Nanobody mutations against the quinol monooxygenase YgiN

The site on the bacterial quinol monooxygenase YgiN posed a mixed chemical problem. It was mostly helical, and its alanines, glycines and prolines offered only small nonpolar surfaces, set among aspartates, a histidine and an arginine. A binder had to fit closely over the former while satisfying the latter. All structures and binding outcomes described here were computed by a structure prediction model, and none was measured.

Target sequence: MTNATAPSTRPEGLATMPGPIPFAKQPSEARHDGAIVTGKNREDGREAFYIHIEAKPGRGDGIVQMLRDIYGCVLDEPATGPWLGVRYSERVFGIFESFPNIAGRHAHVAGGGGDIFRDNARMNDILLQPAHVYRLDVLLNKADIGK

Starting nanobody: EVQLVESGGGLVQPGGSLRLSCAASGFTFSDYAMYWVRQAPGKGLEWVATINRKGSYTYYVDSVKGRFTISRDNAKKSLYLQMNSLRAEDTAVYYCARGKRVRGGVSGNLFDYLYRGQGTLVTVSS

The two are predicted to dock like this:
Amino acid sequence: MTNATAPSTRPEGLATMPGPIPFAKQPSEARHDGAIVTGKNREDGREAFYIHIEAKPGRGDGIVQMLRDIYGCVLDEPATGPWLGVRYSERVFGIFESFPNIAGRHAHVAGGGGDIFRDNARMNDILLQPAHVYRLDVLLNKADIGK
Amino acid sequence: EVQLVESGGGLVQPGGSLRLSCAASGFTFSDYAMYWVRQAPGKGLEWVATINRKGSYTYYVDSVKGRFTISRDNAKKSLYLQMNSLRAEDTAVYYCARGKRVRGGVSGNLFDYLYRGQGTLVTVSS
Repeated sequence: MTNATAPSTRPEGLATMPGPIPFAKQPSEARHDGAIVTGKNREDGREAFYIHIEAKPGRGDGIVQMLRDIYGCVLDEPATGPWLGVRYSERVFGIFESFPNIAGRHAHVAGGGGDIFRDNARMNDILLQPAHVYRLDVLLNKADIGK
Repeated sequence: EVQLVESGGGLVQPGGSLRLSCAASGFTFSDYAMYWVRQAPGKGLEWVATINRKGSYTYYVDSVKGRFTISRDNAKKSLYLQMNSLRAEDTAVYYCARGKRVRGGVSGNLFDYLYRGQGTLVTVSS
């Protein structure tokens, strides 16, 4: 779920149906690189992010293009993966991603995708509200069988 | 073809300073995040520092934080590592690095998926 600093314009179906439930709000951290970041900062084990992304009305194609651009940057980041750009609805999207260690996570945060989120003019044009990065523990992982 | 050439290594006493440089060619330098990695004698590669395309965000491994500074000059297509307060454990070959494009999963040693130069040796010894 988004932070309280921006009004929600979520589709009525999302507001009234049992569907994807936003994670419980953790104590808010300040904006970091144009996004809201919450969750414990794990320093051992594997690291993961979920990123919640809501487009302005009529700007879903702008998010699809943003995800393609981020994907292009991620291809140059061997320490980022798996990486999944996903679509839930016309205007609601996400990124699921993990890292083998903290250095890989930092390389990703410094990567071209991070620079895209830091582009305030582009983000203000397409995002309904700041993206929300949830820091996650990886409890269970099945290895990539496509390999 | 991507080329990275490191320089500036040498022998220095504990507490001393060195500035490493990396000349990049064969790609649009300003389009890529850049890294410093190092390999101590008899050890594997270690990620030391990261800088984004614009130089506005940096990250350091904890053991060098506060002592090392990564920077870049996109006009000169150059990457730098200022190393202060050097310690014996900083002894290593230092490599300037950029990620290789990978479409599938990474298997084996993650560092095989980095472009890097020949490296520059830093020896910290009393």

Residues were numbered sequentially along each chain, without an antibody scheme. In the starting model, CDR2 and nearby binder residues lay against the target from A103 to R118, while CDR3 covered target L75 to A79. Each design added one mutation to the template, meaning the best design up to that point.

Design 1. The call for K100F was that predicted binding fell sharply. This CDR3 lysine had only grazed target L75, D76 and P78, yet with phenylalanine the binder could not be placed reliably. Such light contacts did not explain the loss, though a rigid ring may have been hard to accommodate.

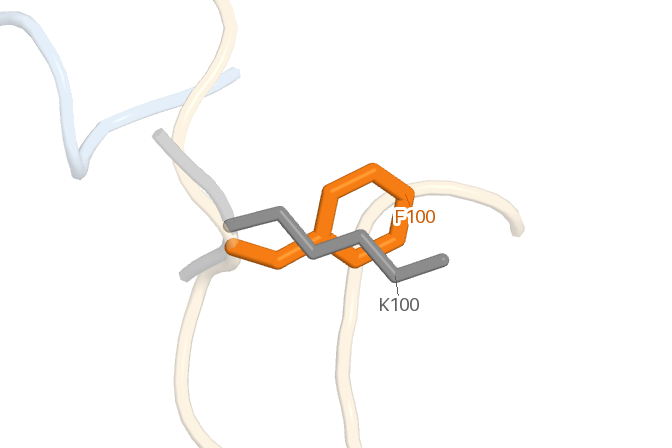
K100F is shown with the old side chain gray and the new one orange; target residues, blue in close-ups, were too distant to draw. Throughout, dashed lines are the polar contacts of just the one model drawn; only those that persist from model to model count as bonds in the text.

Design 2. G99F greatly lowered this binder's predicted affinity. The glycine, at the base of CDR3, had sat just within reach of target D76 and P78, and the variant gave no dependable complex. A large ring probably lacked room where there had been no side chain.

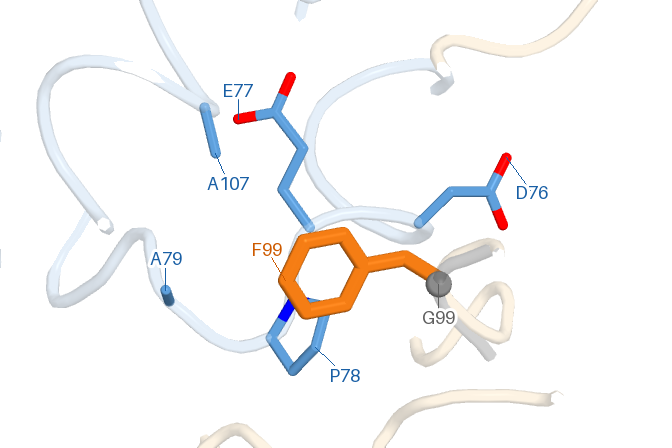
G99F is laid onto the earlier design's pose, with target D76, E77, P78, A79 and A107.

Design 3. The predicted effect of Y59W on affinity was beneficial. In CDR2, tyrosine had rested against target H106, and tryptophan kept that contact while also covering target A103. The broader indole plausibly spanned these neighbouring helical turns better. This design became the template.

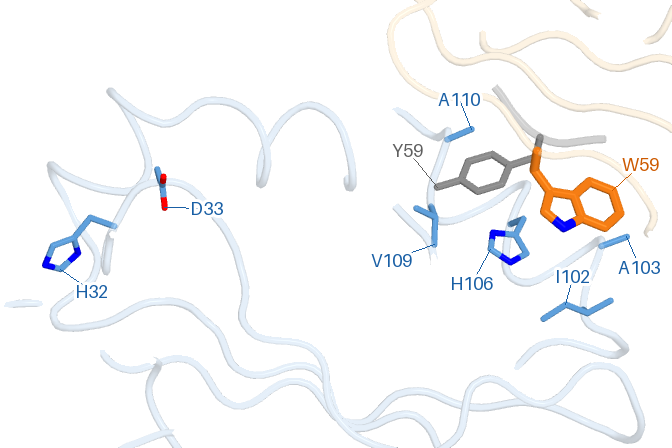
Y59W is shown with target residues including I102, A103 and H106.

Design 4. With W59I, recognition of the target was predicted to deteriorate severely. The indole had covered target A103 and H106, whereas isoleucine left no credible binding mode. Hydrophobicity alone seemed insufficient without the reach and flat face of a ring.

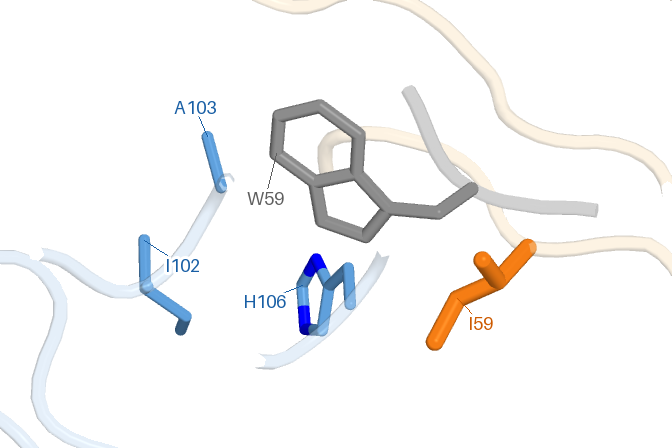
W59I is shown beside target I102, A103 and H106.

Design 5. The W59M mutation badly compromised modelled affinity. Removing the ring from target A103 and H106 again left the binder's placement uncertain. Methionine is longer than isoleucine, but its flexible chain was presumably a poor substitute for an aromatic surface.

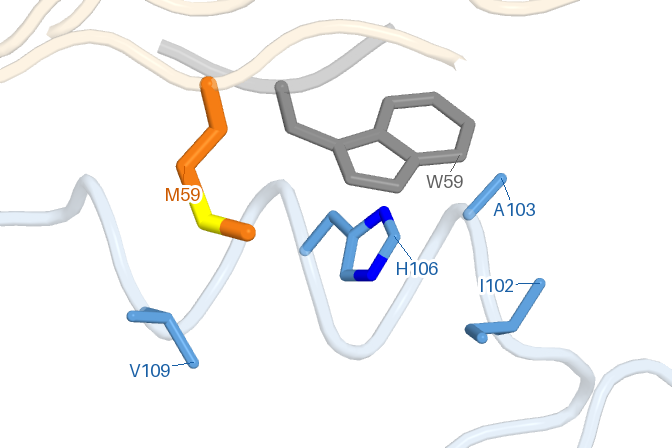
W59M is shown with target I102, A103, H106 and V109.

Design 6. Predicted engagement of the target by the L110F variant waned steeply. The CDR3 leucine had nestled against target P78 and A79, and no trustworthy complex emerged with phenylalanine. That small loop surface may have suited a branched aliphatic group better than a larger ring.

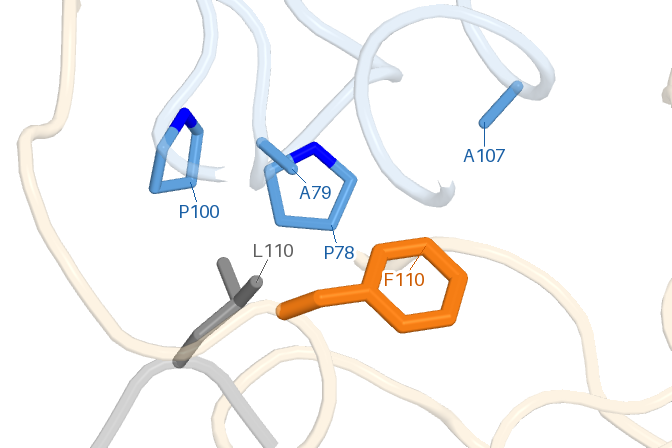
L110F is shown with target P78, A79, P100 and A107.

Design 7. For G99A, the computed call was a large drop in binding. Glycine had merely skirted target D76 and P78, but one added methyl left the model unable to settle on a pose. This suggested either very tight space or a backbone shape that favored glycine.

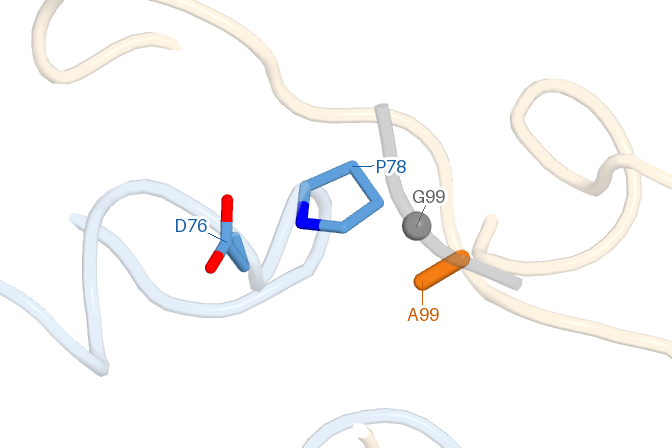
G99A is shown near target D76 and P78.

Design 8. Y32H kept predicted affinity about unchanged. The CDR1 tyrosine had leaned on target D76, which the smaller histidine only brushed. That packing apparently contributed little, and the template retained tyrosine.

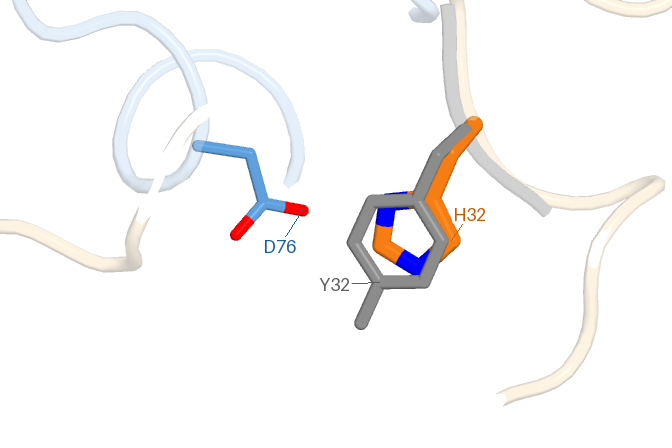
Y32H is shown beside target D76.

Design 9. The expected effect of W59T on affinity was strongly detrimental. Tryptophan's packing against target A103 and H106 gave way to an unreliable pose. Threonine was probably too short to cover this helix face, consistent with a need for a ring.

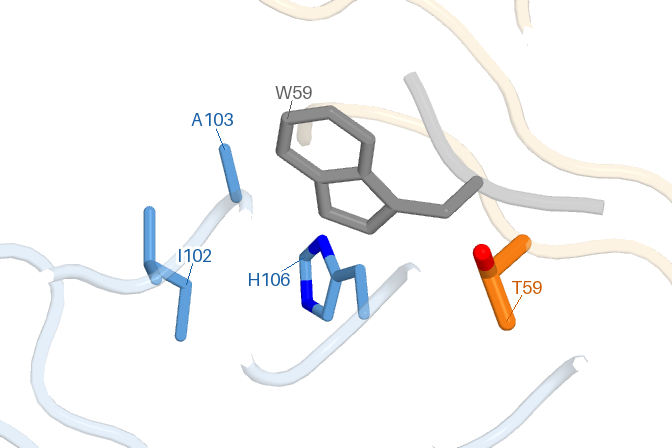
W59T is shown with target I102, A103 and H106.

Design 10. With G99L, modelled recognition deteriorated greatly. The binder shifted, and leucine grazed target A107 instead of D76 and P78. Binder W47 and T50 gained contacts with target H106, including a hydrogen bond from T50, but binder Y32, Y35 and W47 lost their packing against target D76, A107 and A103, respectively. The added bulk seemed incompatible with the original fit.

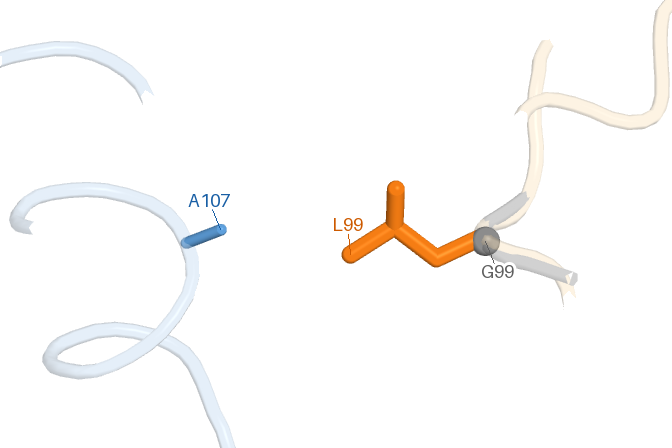
G99L is shown with target A107, the old binder laid onto the new pose.

Design 11. The T50I mutation boosted predicted affinity. The CDR2 threonine had scarcely reached target H106, A107 and A110, whereas isoleucine packed against H106 and A107. Binder W59 also gained a hydrogen bond to target H106. Isoleucine keeps threonine's branching while adding nonpolar bulk, so it probably filled a gap over the helix. This design became the template, carrying Y59W and T50I.

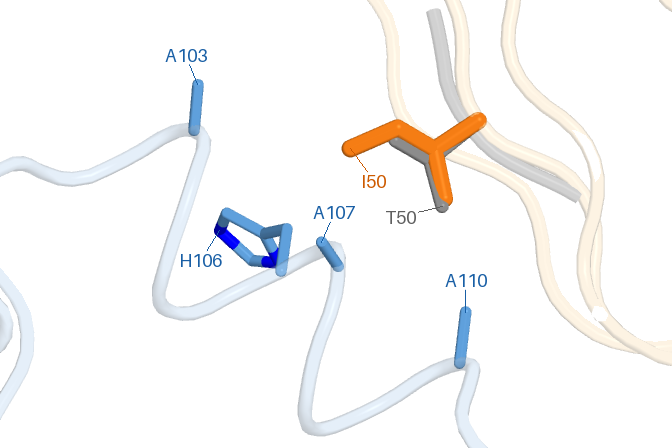
T50I is shown with target A103, H106, A107 and A110.

Design 12. Engagement by the V102D variant was predicted to wane. The backbone hydrogen bond from this CDR3 position to target L75 survived, but binder V106 lost its packing against target P78. A carboxylate may have unsettled the loop or been unwelcome near target D76.

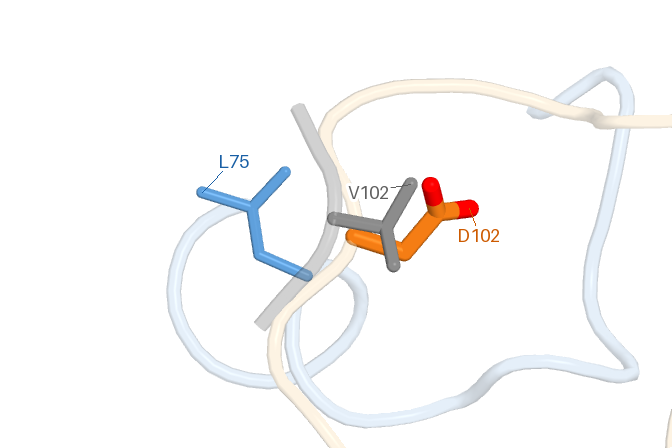
V102D is shown beside target L75.

Design 13. The call for Y57I was that predicted binding went down. In the template, this CDR2 tyrosine hydrogen-bonded to target H106 and lay against target V109, A110 and R118. Isoleucine retained only the A110 and R118 contacts, suggesting that the ring's reach, its hydroxyl or both mattered.

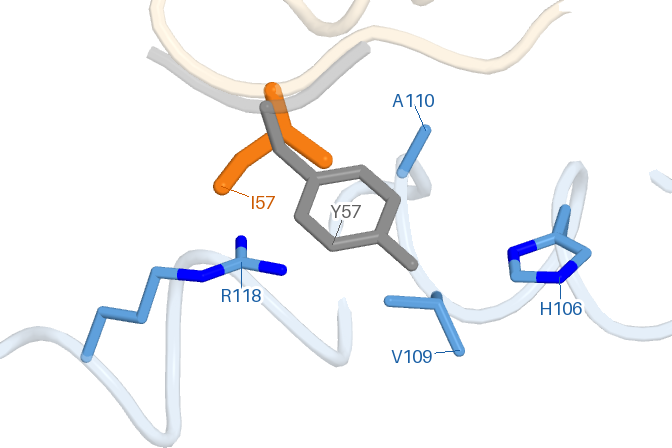
Y57I is shown with target H106, V109, A110 and R118.

Design 14. L114P lowered computed affinity by a wide margin. This leucine, late in CDR3, had only brushed target P78, and proline made no steady contact. Binder V106 moved from target P78 to A79 and T80, while binder V102 picked up P78. Binder L110 lost target P78, and binder Y32 lost target D76. Proline's constrained backbone probably reshaped the loop.

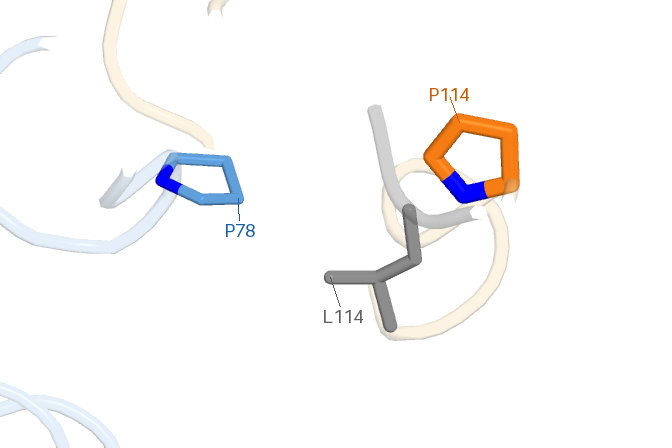
L114P is shown near target P78.

Design 15. No appreciable effect on affinity was expected from K100I. Isoleucine kept marginal contact with target L75 and D76, although binder L110 lost its packing against target P78. The lysine's charge thus seemed dispensable, pointing to size or shape as phenylalanine's problem. The template kept lysine.

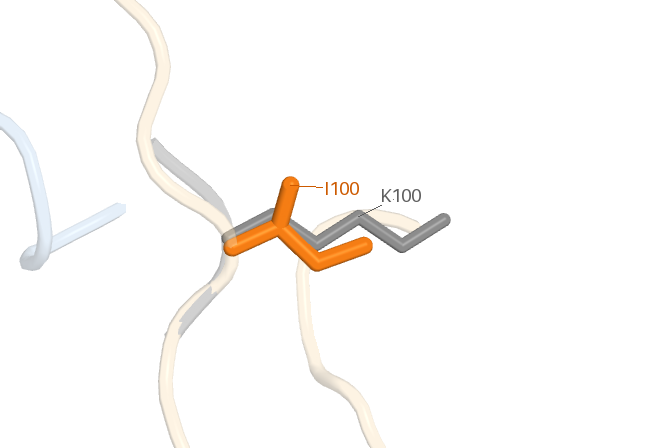
K100I is shown with no target residue close enough to draw.

Design 16. With the reversion W59Y, predicted recognition continued essentially unaltered. Tyrosine now covered both target A103 and H106, though without tryptophan's hydrogen bond, and binder L110 lost its packing against target P78 and A79. Binder I50 may have reduced the advantage of the larger ring. Tryptophan stayed in the template.

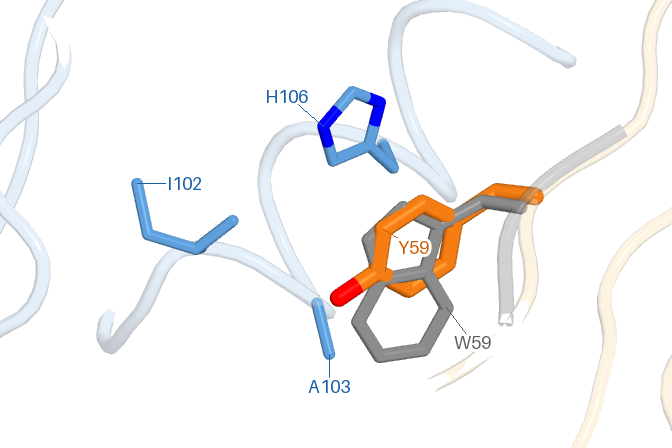
W59Y is shown with target I102, A103 and H106.

Design 17. The Y57Q mutation severely compromised predicted affinity. Tyrosine's hydrogen bond to target H106 and its packing along the helix were replaced by faint contacts with target D33 and R118. Binder N52 lost its hydrogen bond to target D115, and binder R53 packed against target G112 instead of D115. The ring may therefore also have helped position its CDR2 neighbours.

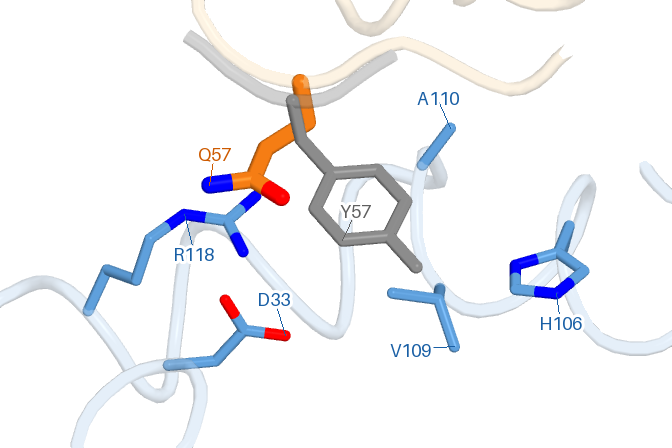
Y57Q is shown with target D33, H106, V109, A110 and R118.

The best design was design 11, combining Y59W and T50I. Its predicted binding was far better than that of the starting nanobody, with moderate confidence in the modelled interface.

Final sequence: EVQLVESGGGLVQPGGSLRLSCAASGFTFSDYAMYWVRQAPGKGLEWVAIINRKGSYTWYVDSVKGRFTISRDNAKKSLYLQMNSLRAEDTAVYYCARGKRVRGGVSGNLFDYLYRGQGTLVTVSS

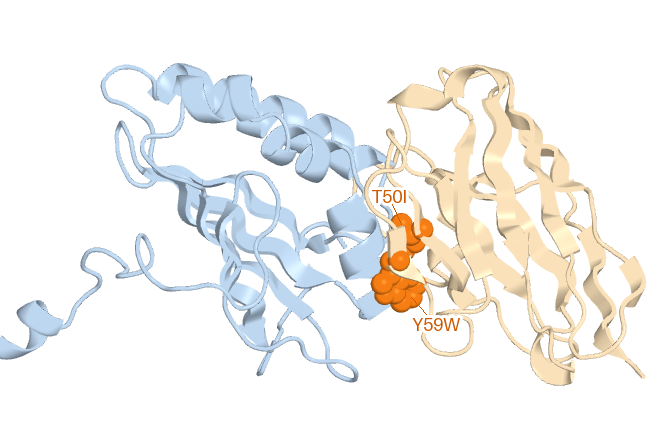
The whole final complex is shown with the target pale blue, the binder pale orange, and the T50I and Y59W side chains as orange spheres.

The predictions favored close packing around target H106: isoleucine at binder position 50, tyrosine at 57 and an aromatic ring at 59, where tyrosine served about as well as tryptophan once I50 was present. Polar contacts flanked this patch, with binder N52 hydrogen-bonded to target D115, and binder R53 and R101 forming salt bridges with target D115 and D76, respectively. Those three binder residues were never mutated, so their importance remained untested.

In CDR3, the predictions favored glycine at 99, valine over aspartate at 102, and leucine at 110 against target P78 and A79. The binder changes to avoid were an added side chain at 99, phenylalanine at 100 or 110, proline at 114, and loss of the ring at 57 or 59.